Designing a minibinder for ribosome-binding factor A

The target is ribosome-binding factor A from Cyclonatronum: MSIRTERVASVIKQDLSKILLGYQHNNIITITNVKMTPDLSIARVFVSVIDSSGAEESVYQMLSEKKSAIRAELSSLMRHQLRKMPDIEFFRDETAEYASKMENLFRKVKDIPQAPPEDENS

The starting minibinder is: QFKELVKALDKLFKEIDEAIAEAEEAEDGEDDWEIDWISRSLRTYMSFARELIALYKRVKDPKIKEEIFELAKELYETLKKNLRELRKLLQ

Predicted complex (target, then binder):
Amino acid sequence: MSIRTERVASVIKQDLSKILLGYQHNNIITITNVKMTPDLSIARVFVSVIDSSGAEESVYQMLSEKKSAIRAELSSLMRHQLRKMPDIEFFRDETAEYASKMENLFRKVKDIPQAPPEDENS
Amino acid sequence: QFKELVKALDKLFKEIDEAIAEAEEAEDGEDDWEIDWISRSLRTYMSFARELIALYKRVKDPKIKEEIFELAKELYETLKKNLRELRKLLQ
């Protein structure tokens, strides 16, 4: 990825992060990465969601449905920096969701007697 | 039910390992970062699934076992989805 595509991706990440704060409703929406195509026509935005009710799927659906509105908001912030606004594509980054769910399970088990290690004798 | 899921996961892990190895041999220009991202994600999710399998064997509380089973089912579907995306990139 060229220096110019890295710079554009960084600005998009910063500005889009501010925009996505307005779409948070009892959840945390985090941009984990932005990757530009070499021709700057597409910004691939990787998003992690943690929802207090566990409804992460509907948050991702909402982002997909509002993609055009979000792009228009981003275009308004960046119109003097880019001649042509890239298309925005959201990609789900579920690592933080699963890590959180795993931690909650481990926390519950911590207070319960554990079975012996399974495989010690063979 | 859980025993069947573990068998399905073991089979899926082998398919994923094969696809990742193929992806590493088939790297080309623009799609290399996406292939790398999906491959790393698959490895992370497989690691989580292995931890859940081990945890299930250690836990006696049936409510917690059910929670582990449900999360392992979610991971199984996520692994399948990401494997399909990786395979599309390799074609």

Every structure and binding outcome here comes from a computed prediction, not a measurement.

What happens when the binder takes on Glu34Val, Thr44Ser, Arg58Gln and Leu75Arg? Predicted binding is sharply reduced, so the starting sequence remains the working design. Originally, Leu75 rests against target Tyr98 and Arg58 hydrogen-bonds to target Gln114. The mutant cannot be placed reliably on the target. A charge in place of Leu75 may spoil a hydrophobic contact, but the trial cannot single out a cause.

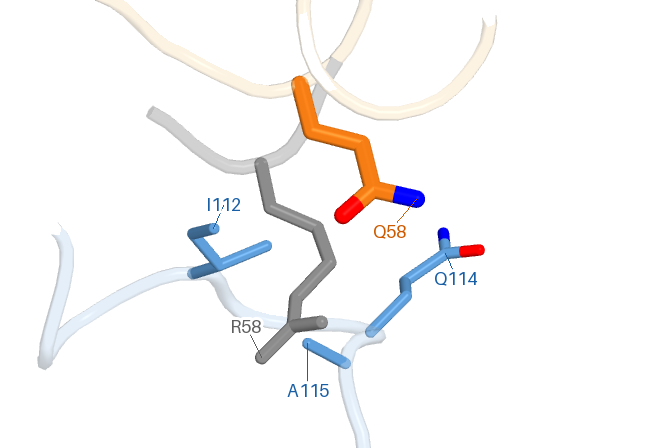
Arg58Gln with target Ile112, Gln114 and Ala115, showing the old side chain in gray, the new one in orange and target residues in blue. Only one of the repeated predictions is pictured each time, with dashes for its possible hydrogen bonds; the description keeps to bonds found in a majority of the models.

How do Glu34Asp, Leu52Tyr, Lys57Leu and Arg58Tyr fare together? The design ranks lower and is set aside. Asp34 gains a salt bridge to target Arg44, and Tyr52 keeps leucine's contact with target Met102 while hydrogen-bonding to the backbone of target Tyr98. However, Tyr58 gives up the bond to target Gln114, and binder Leu55 loses target Phe106. The bulkier ring at 52 may disturb nearby packing.

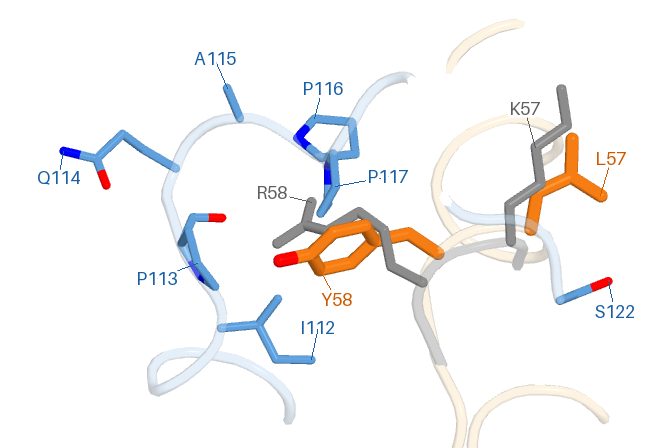
Arg58Tyr and Lys57Leu with the target stretch from Ile112 to Pro117.

What about Glu30Leu with Trp33Tyr? Predicted binding is essentially unchanged, and neither is kept. Position 30 has no lasting contact either way. Tyr33 retains tryptophan's packing against target Lys35 and Phe46, though not Arg44, suggesting that a smaller aromatic ring can cover these strands adequately.

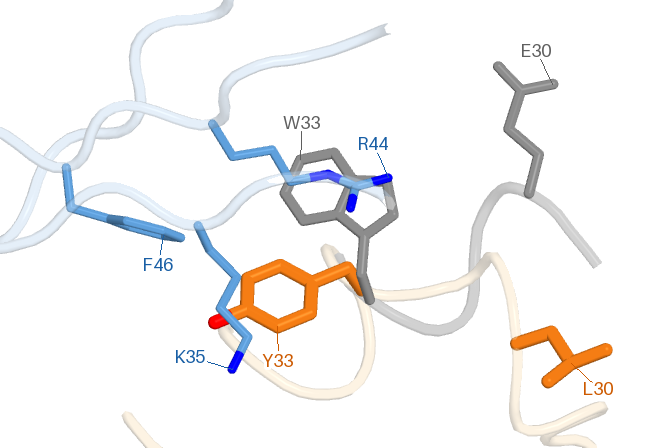
Trp33Tyr and Glu30Leu with target Lys35, Arg44 and Phe46, the old binder overlaid on the new pose.

Do Glu30Gln, Glu34Asp, Lys57Gly and Val59Ala make a difference? The result ranks about level with the working design, which stays. Asp34 again pairs with target Arg44, and Ala59 still reaches target Val109 as valine did. Positions 30 and 57 remain without steady partners. An added salt bridge does not guarantee a predicted gain.

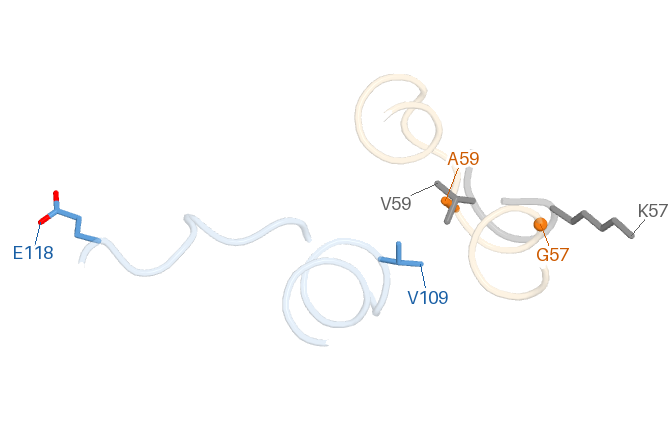
Val59Ala and Lys57Gly with target Val109 and Glu118.

What does Arg58Leu do alone? It leaves predicted affinity about the same and is not adopted. The hydrogen bond to target Gln114 disappears, and leucine finds no replacement partner. That bond therefore seems dispensable, and its loss is unlikely to explain the earlier setbacks.

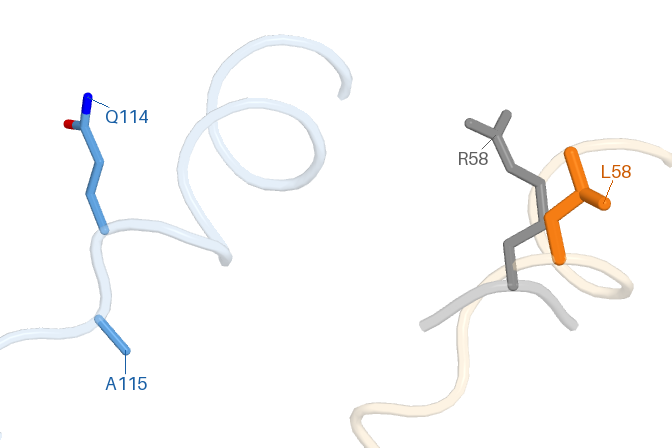
Arg58Leu with target Gln114 and Ala115.

Where do Lys7Ala, Glu51Gln, Lys81Arg and Asn82Tyr lead? Predicted binding is improved, and all four enter the working design. Gln51 adds target Phe106 to the existing contact with target Met102. Arg81 forms a salt bridge with target Glu94, although, like lysine, it sits near the positive target Arg92. Where Asn82 had no stable partner, the longer Tyr82 hydrogen-bonds to target Glu94 and the backbone of target Arg92. Ala7 lies outside the interface. A better hold on the target's loop and helix plausibly helps, but the credit cannot be divided.

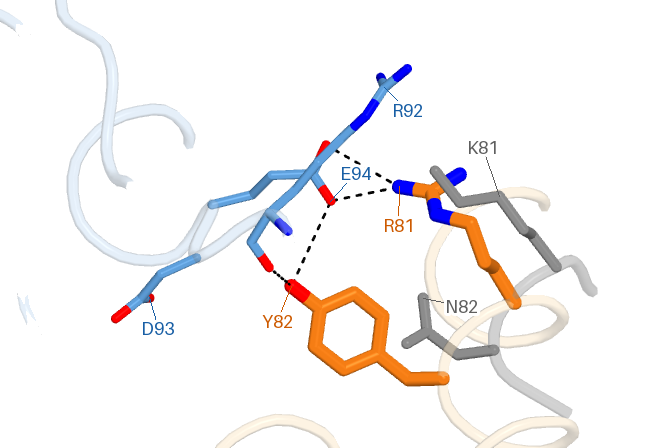
Lys81Arg and Asn82Tyr with target Arg92, Asp93 and Glu94.

How does this design respond to Glu67Gln and Ile68Ala? Predicted binding hardly moves, and the pair is left behind. Gln67 trades a salt bridge with target Lys108 for a hydrogen bond and leans on target Leu105, which the shortened residue 68 now only grazes. These changes may offset each other.

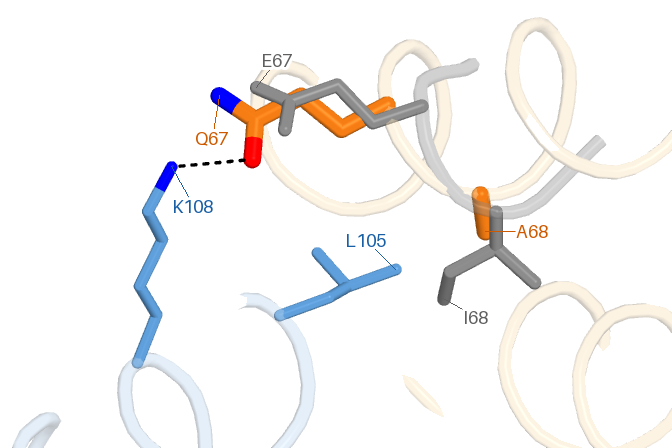
Glu67Gln and Ile68Ala with target Leu105 and Lys108.

What is the effect of Trp33Leu? It is predicted to diminish binding, so tryptophan stays. In the working design, Trp33 spreads over target Asn33, Lys35 and Phe46, whereas leucine instead meets target Arg44. Since tyrosine was tolerated earlier, this surface appears to prefer a broad, flat ring to a branched aliphatic group.

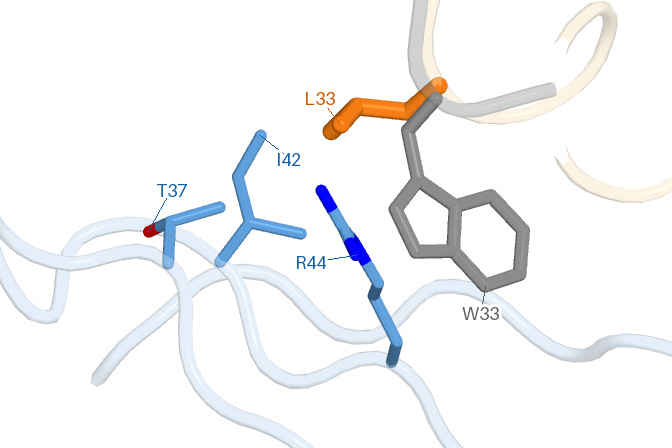
Trp33Leu with target Thr37, Ile42 and Arg44, the old binder overlaid on the new pose.

What comes of Ile68Leu, Leu75Ala, Tyr82Leu and Glu85Asp? Predicted affinity is lower, and the set is dropped. Positions 68 and 75 still touch target Leu105 and Tyr98, respectively. Leu82, lacking tyrosine's reach and hydroxyl, loses the hydrogen bonds to target Arg92 and Glu94, while Asp85 no longer brushes target Phe91. Binder Glu34 also loses a salt bridge to target Arg44. The missing polar contacts are a plausible cause, though no mutation is isolated.

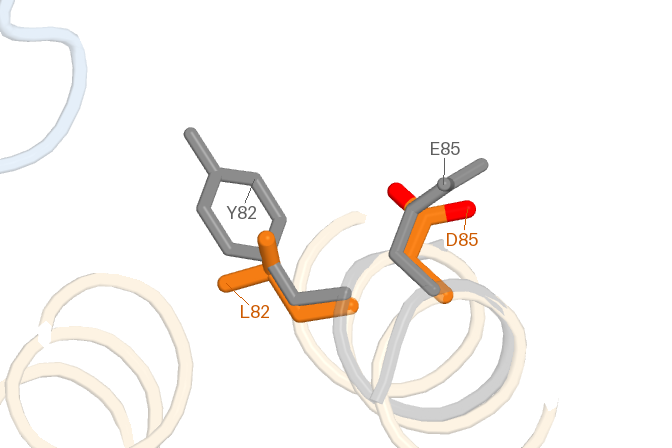
Tyr82Leu and Glu85Asp, with the old binder overlaid on the new pose and no target residue near enough to draw.

Does Glu66Gln change anything? The design ranks higher, and Gln66 is carried forward. Neither side chain makes a lasting target contact, and the only gain is binder Ile64 settling against target Lys108. The contacts do not clearly explain this result.

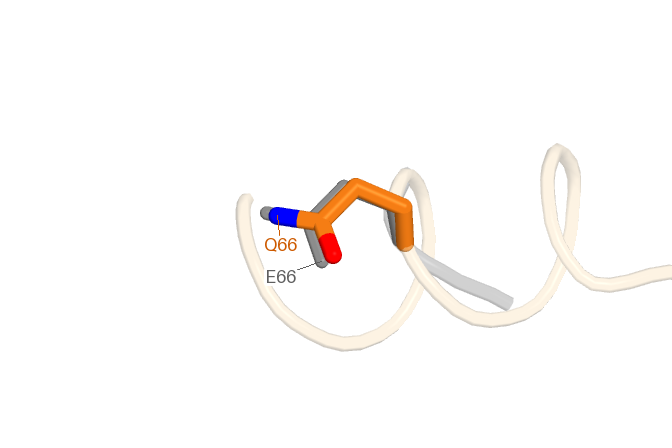
Glu66Gln, with no target residue close enough to show.

And Glu67Lys, one position along? Predicted binding is reduced, so Glu67 remains. Glutamate packs against target Lys108 and forms a salt bridge with it, whereas lysine sets one positive charge beside another. Neutral glutamine was tolerated in an earlier pair, so repulsion probably matters more than the missing bridge.

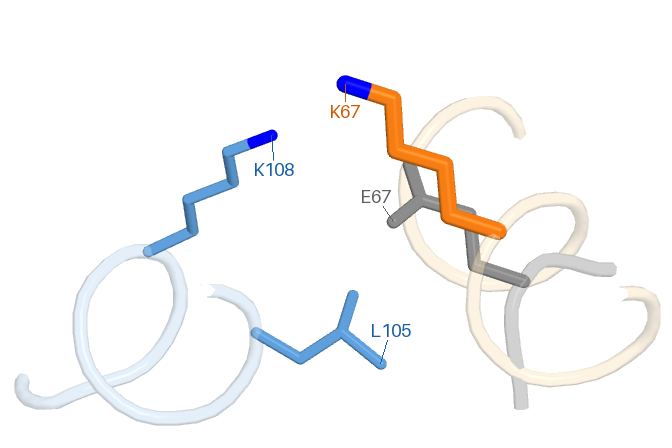
Glu67Lys with target Leu105 and Lys108.

How do Asp32Gly and Phe48His compare with the working design? This variant ranks lower and is discarded. Phe48 lies across target Tyr98, Ala99 and Met102, but the smaller, more polar histidine holds only the methionine. That likely weakens hydrophobic packing. Position 32 has no steady partner, though glycine could also loosen its helix.

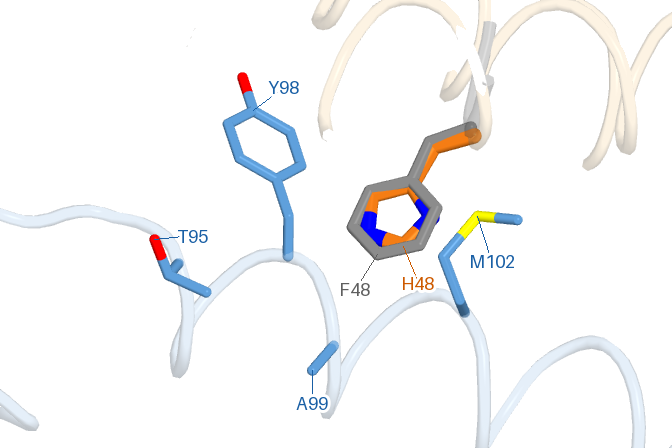
Phe48His with target Thr95, Tyr98, Ala99 and Met102.

What follows from Glu74Gln? The mutation is predicted to boost binding and joins the working design. Glu74 has a salt bridge to target Lys101 but also sits near the negative target Glu97. Glutamine hydrogen-bonds to both and preserves the contacts with target Tyr98. A neutral amide seems better suited to a spot flanked by opposite charges.

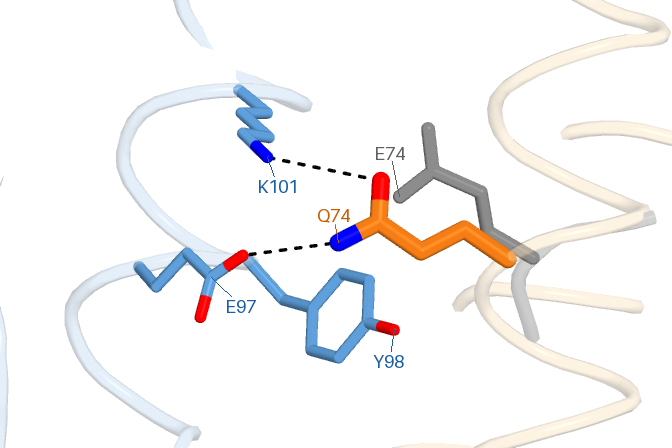
Glu74Gln with target Glu97, Tyr98 and Lys101.

What if Trp33Glu, Thr44Leu, Gln74Ile and Arg81Asn arrive together? Predicted affinity is much lower, and none is retained. Glu33 abandons the aromatic packing on the target's strands, Ile74 keeps touching target Tyr98 but loses glutamine's hydrogen bonds, and Asn81 forfeits the salt bridge to target Glu94. Closer contact between Leu44 and target Thr95 apparently cannot make up for such widespread losses.

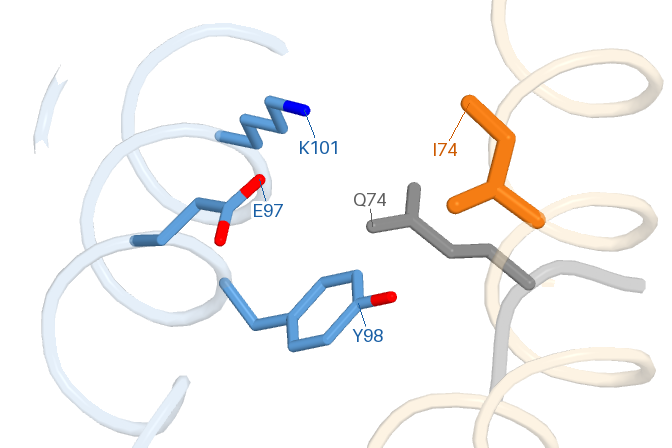
Gln74Ile with target Glu97, Tyr98 and Lys101.

How does a trial of Glu25Gly and Gln74Glu turn out? It ranks far lower, leaving the working design as it is. Glu74 recovers its salt bridge to target Lys101, along with its unfavorable proximity to target Glu97. The drop is larger than the earlier gain from glutamine, so Gly25 may contribute by destabilizing the binder's first helix, away from the interface.

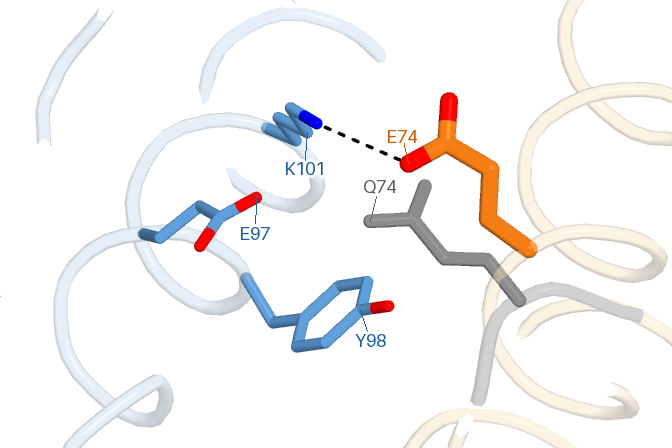
Gln74Glu with target Glu97, Tyr98 and Lys101.

What do Asp31Asn, Glu34Ile, Lys57Gln and Arg81Lys bring? Predicted binding is greatly reduced, and the mutations are rejected. In the working design, Asp31 and Glu34 both pair with the charge of target Arg44, which neither neutral replacement can do. Lys81 loses arginine's bridge to target Glu94 yet stays near the positive target Arg92. Position 57 still has no partner. Lost charge pairing is the likeliest explanation.

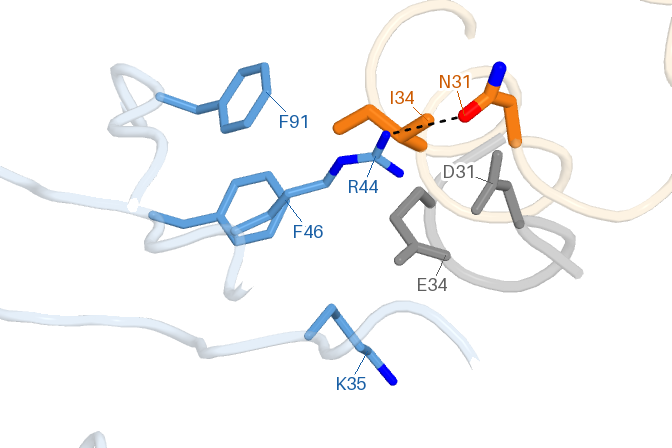
Glu34Ile and Asp31Asn with target Lys35, Arg44, Phe46 and Phe91.

What happens with Val59Ile and Glu85Val? Predicted affinity is higher, and both are kept. Their partners are the same as before, target Val109 for position 59 and target Phe91 for position 85, while binder Trp37 regains contact with target Arg92. A larger hydrophobic group at 59 and an uncharged one at 85 may suit these nonpolar partners better, though either mutation could be responsible.

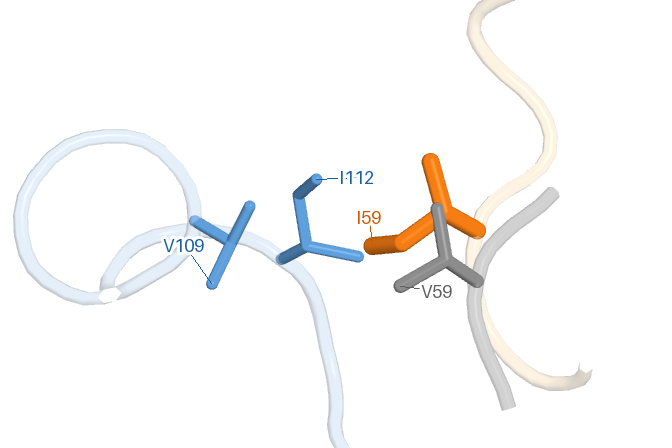
Val59Ile with target Val109 and Ile112.

This is the best design overall, ranking far higher than the start. It carries Lys7Ala, Glu51Gln, Val59Ile, Glu66Gln, Glu74Gln, Lys81Arg, Asn82Tyr and Glu85Val.

Its sequence is: QFKELVAALDKLFKEIDEAIAEAEEAEDGEDDWEIDWISRSLRTYMSFARQLIALYKRIKDPKIKQEIFELAKQLYETLKRYLRVLRKLLQ

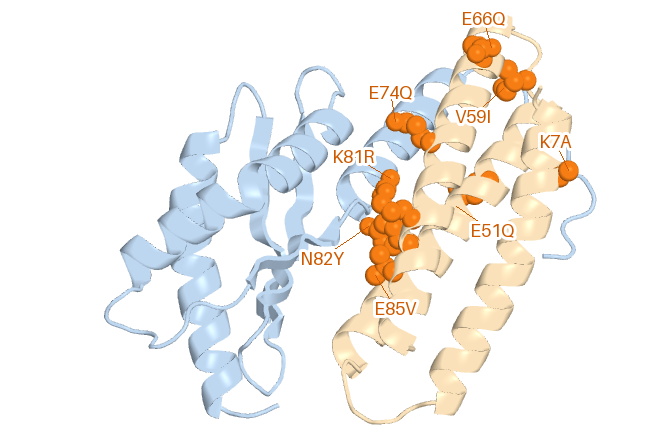
The final complex, with the target in pale blue, the binder in pale orange and side chains that differ from the start as orange spheres.

The predictions favor a largely hydrophobic face against the target helix that carries Tyr98, Met102, Leu105, Phe106 and Val109. Binder Tyr45, Phe48, Leu52, Leu55, Ile59, Ile64, Ile68, Leu71 and Leu75 supply it, helped by Gln51 and a hydrogen bond from Thr78, although several of these were never varied. On the target's strands, the favored arrangement is an aromatic ring at binder position 33 alongside Trp37, acidic residues at 31 and 34 facing target Arg44, and possibly a nonpolar residue at 85.

At the polar edges, the predictions favor binder Arg81 and Tyr82 against the target's Arg92 to Glu94 stretch, and glutamate or glutamine at 67 beside target Lys108. They prefer glutamine to glutamate at 66, for unclear reasons, and at 74. Gln74's hydrogen bonds to target Glu97 and Lys101 do not persist in the final model, so relief of repulsion may be its main value. The changes to avoid, by these predictions, are a positive charge at 67, a negative one at 74 and loss of the ring at 33. Combined mutations also argue, less directly, against histidine at 48, arginine at 75 and removing the salt bridges to target Arg44 and Glu94.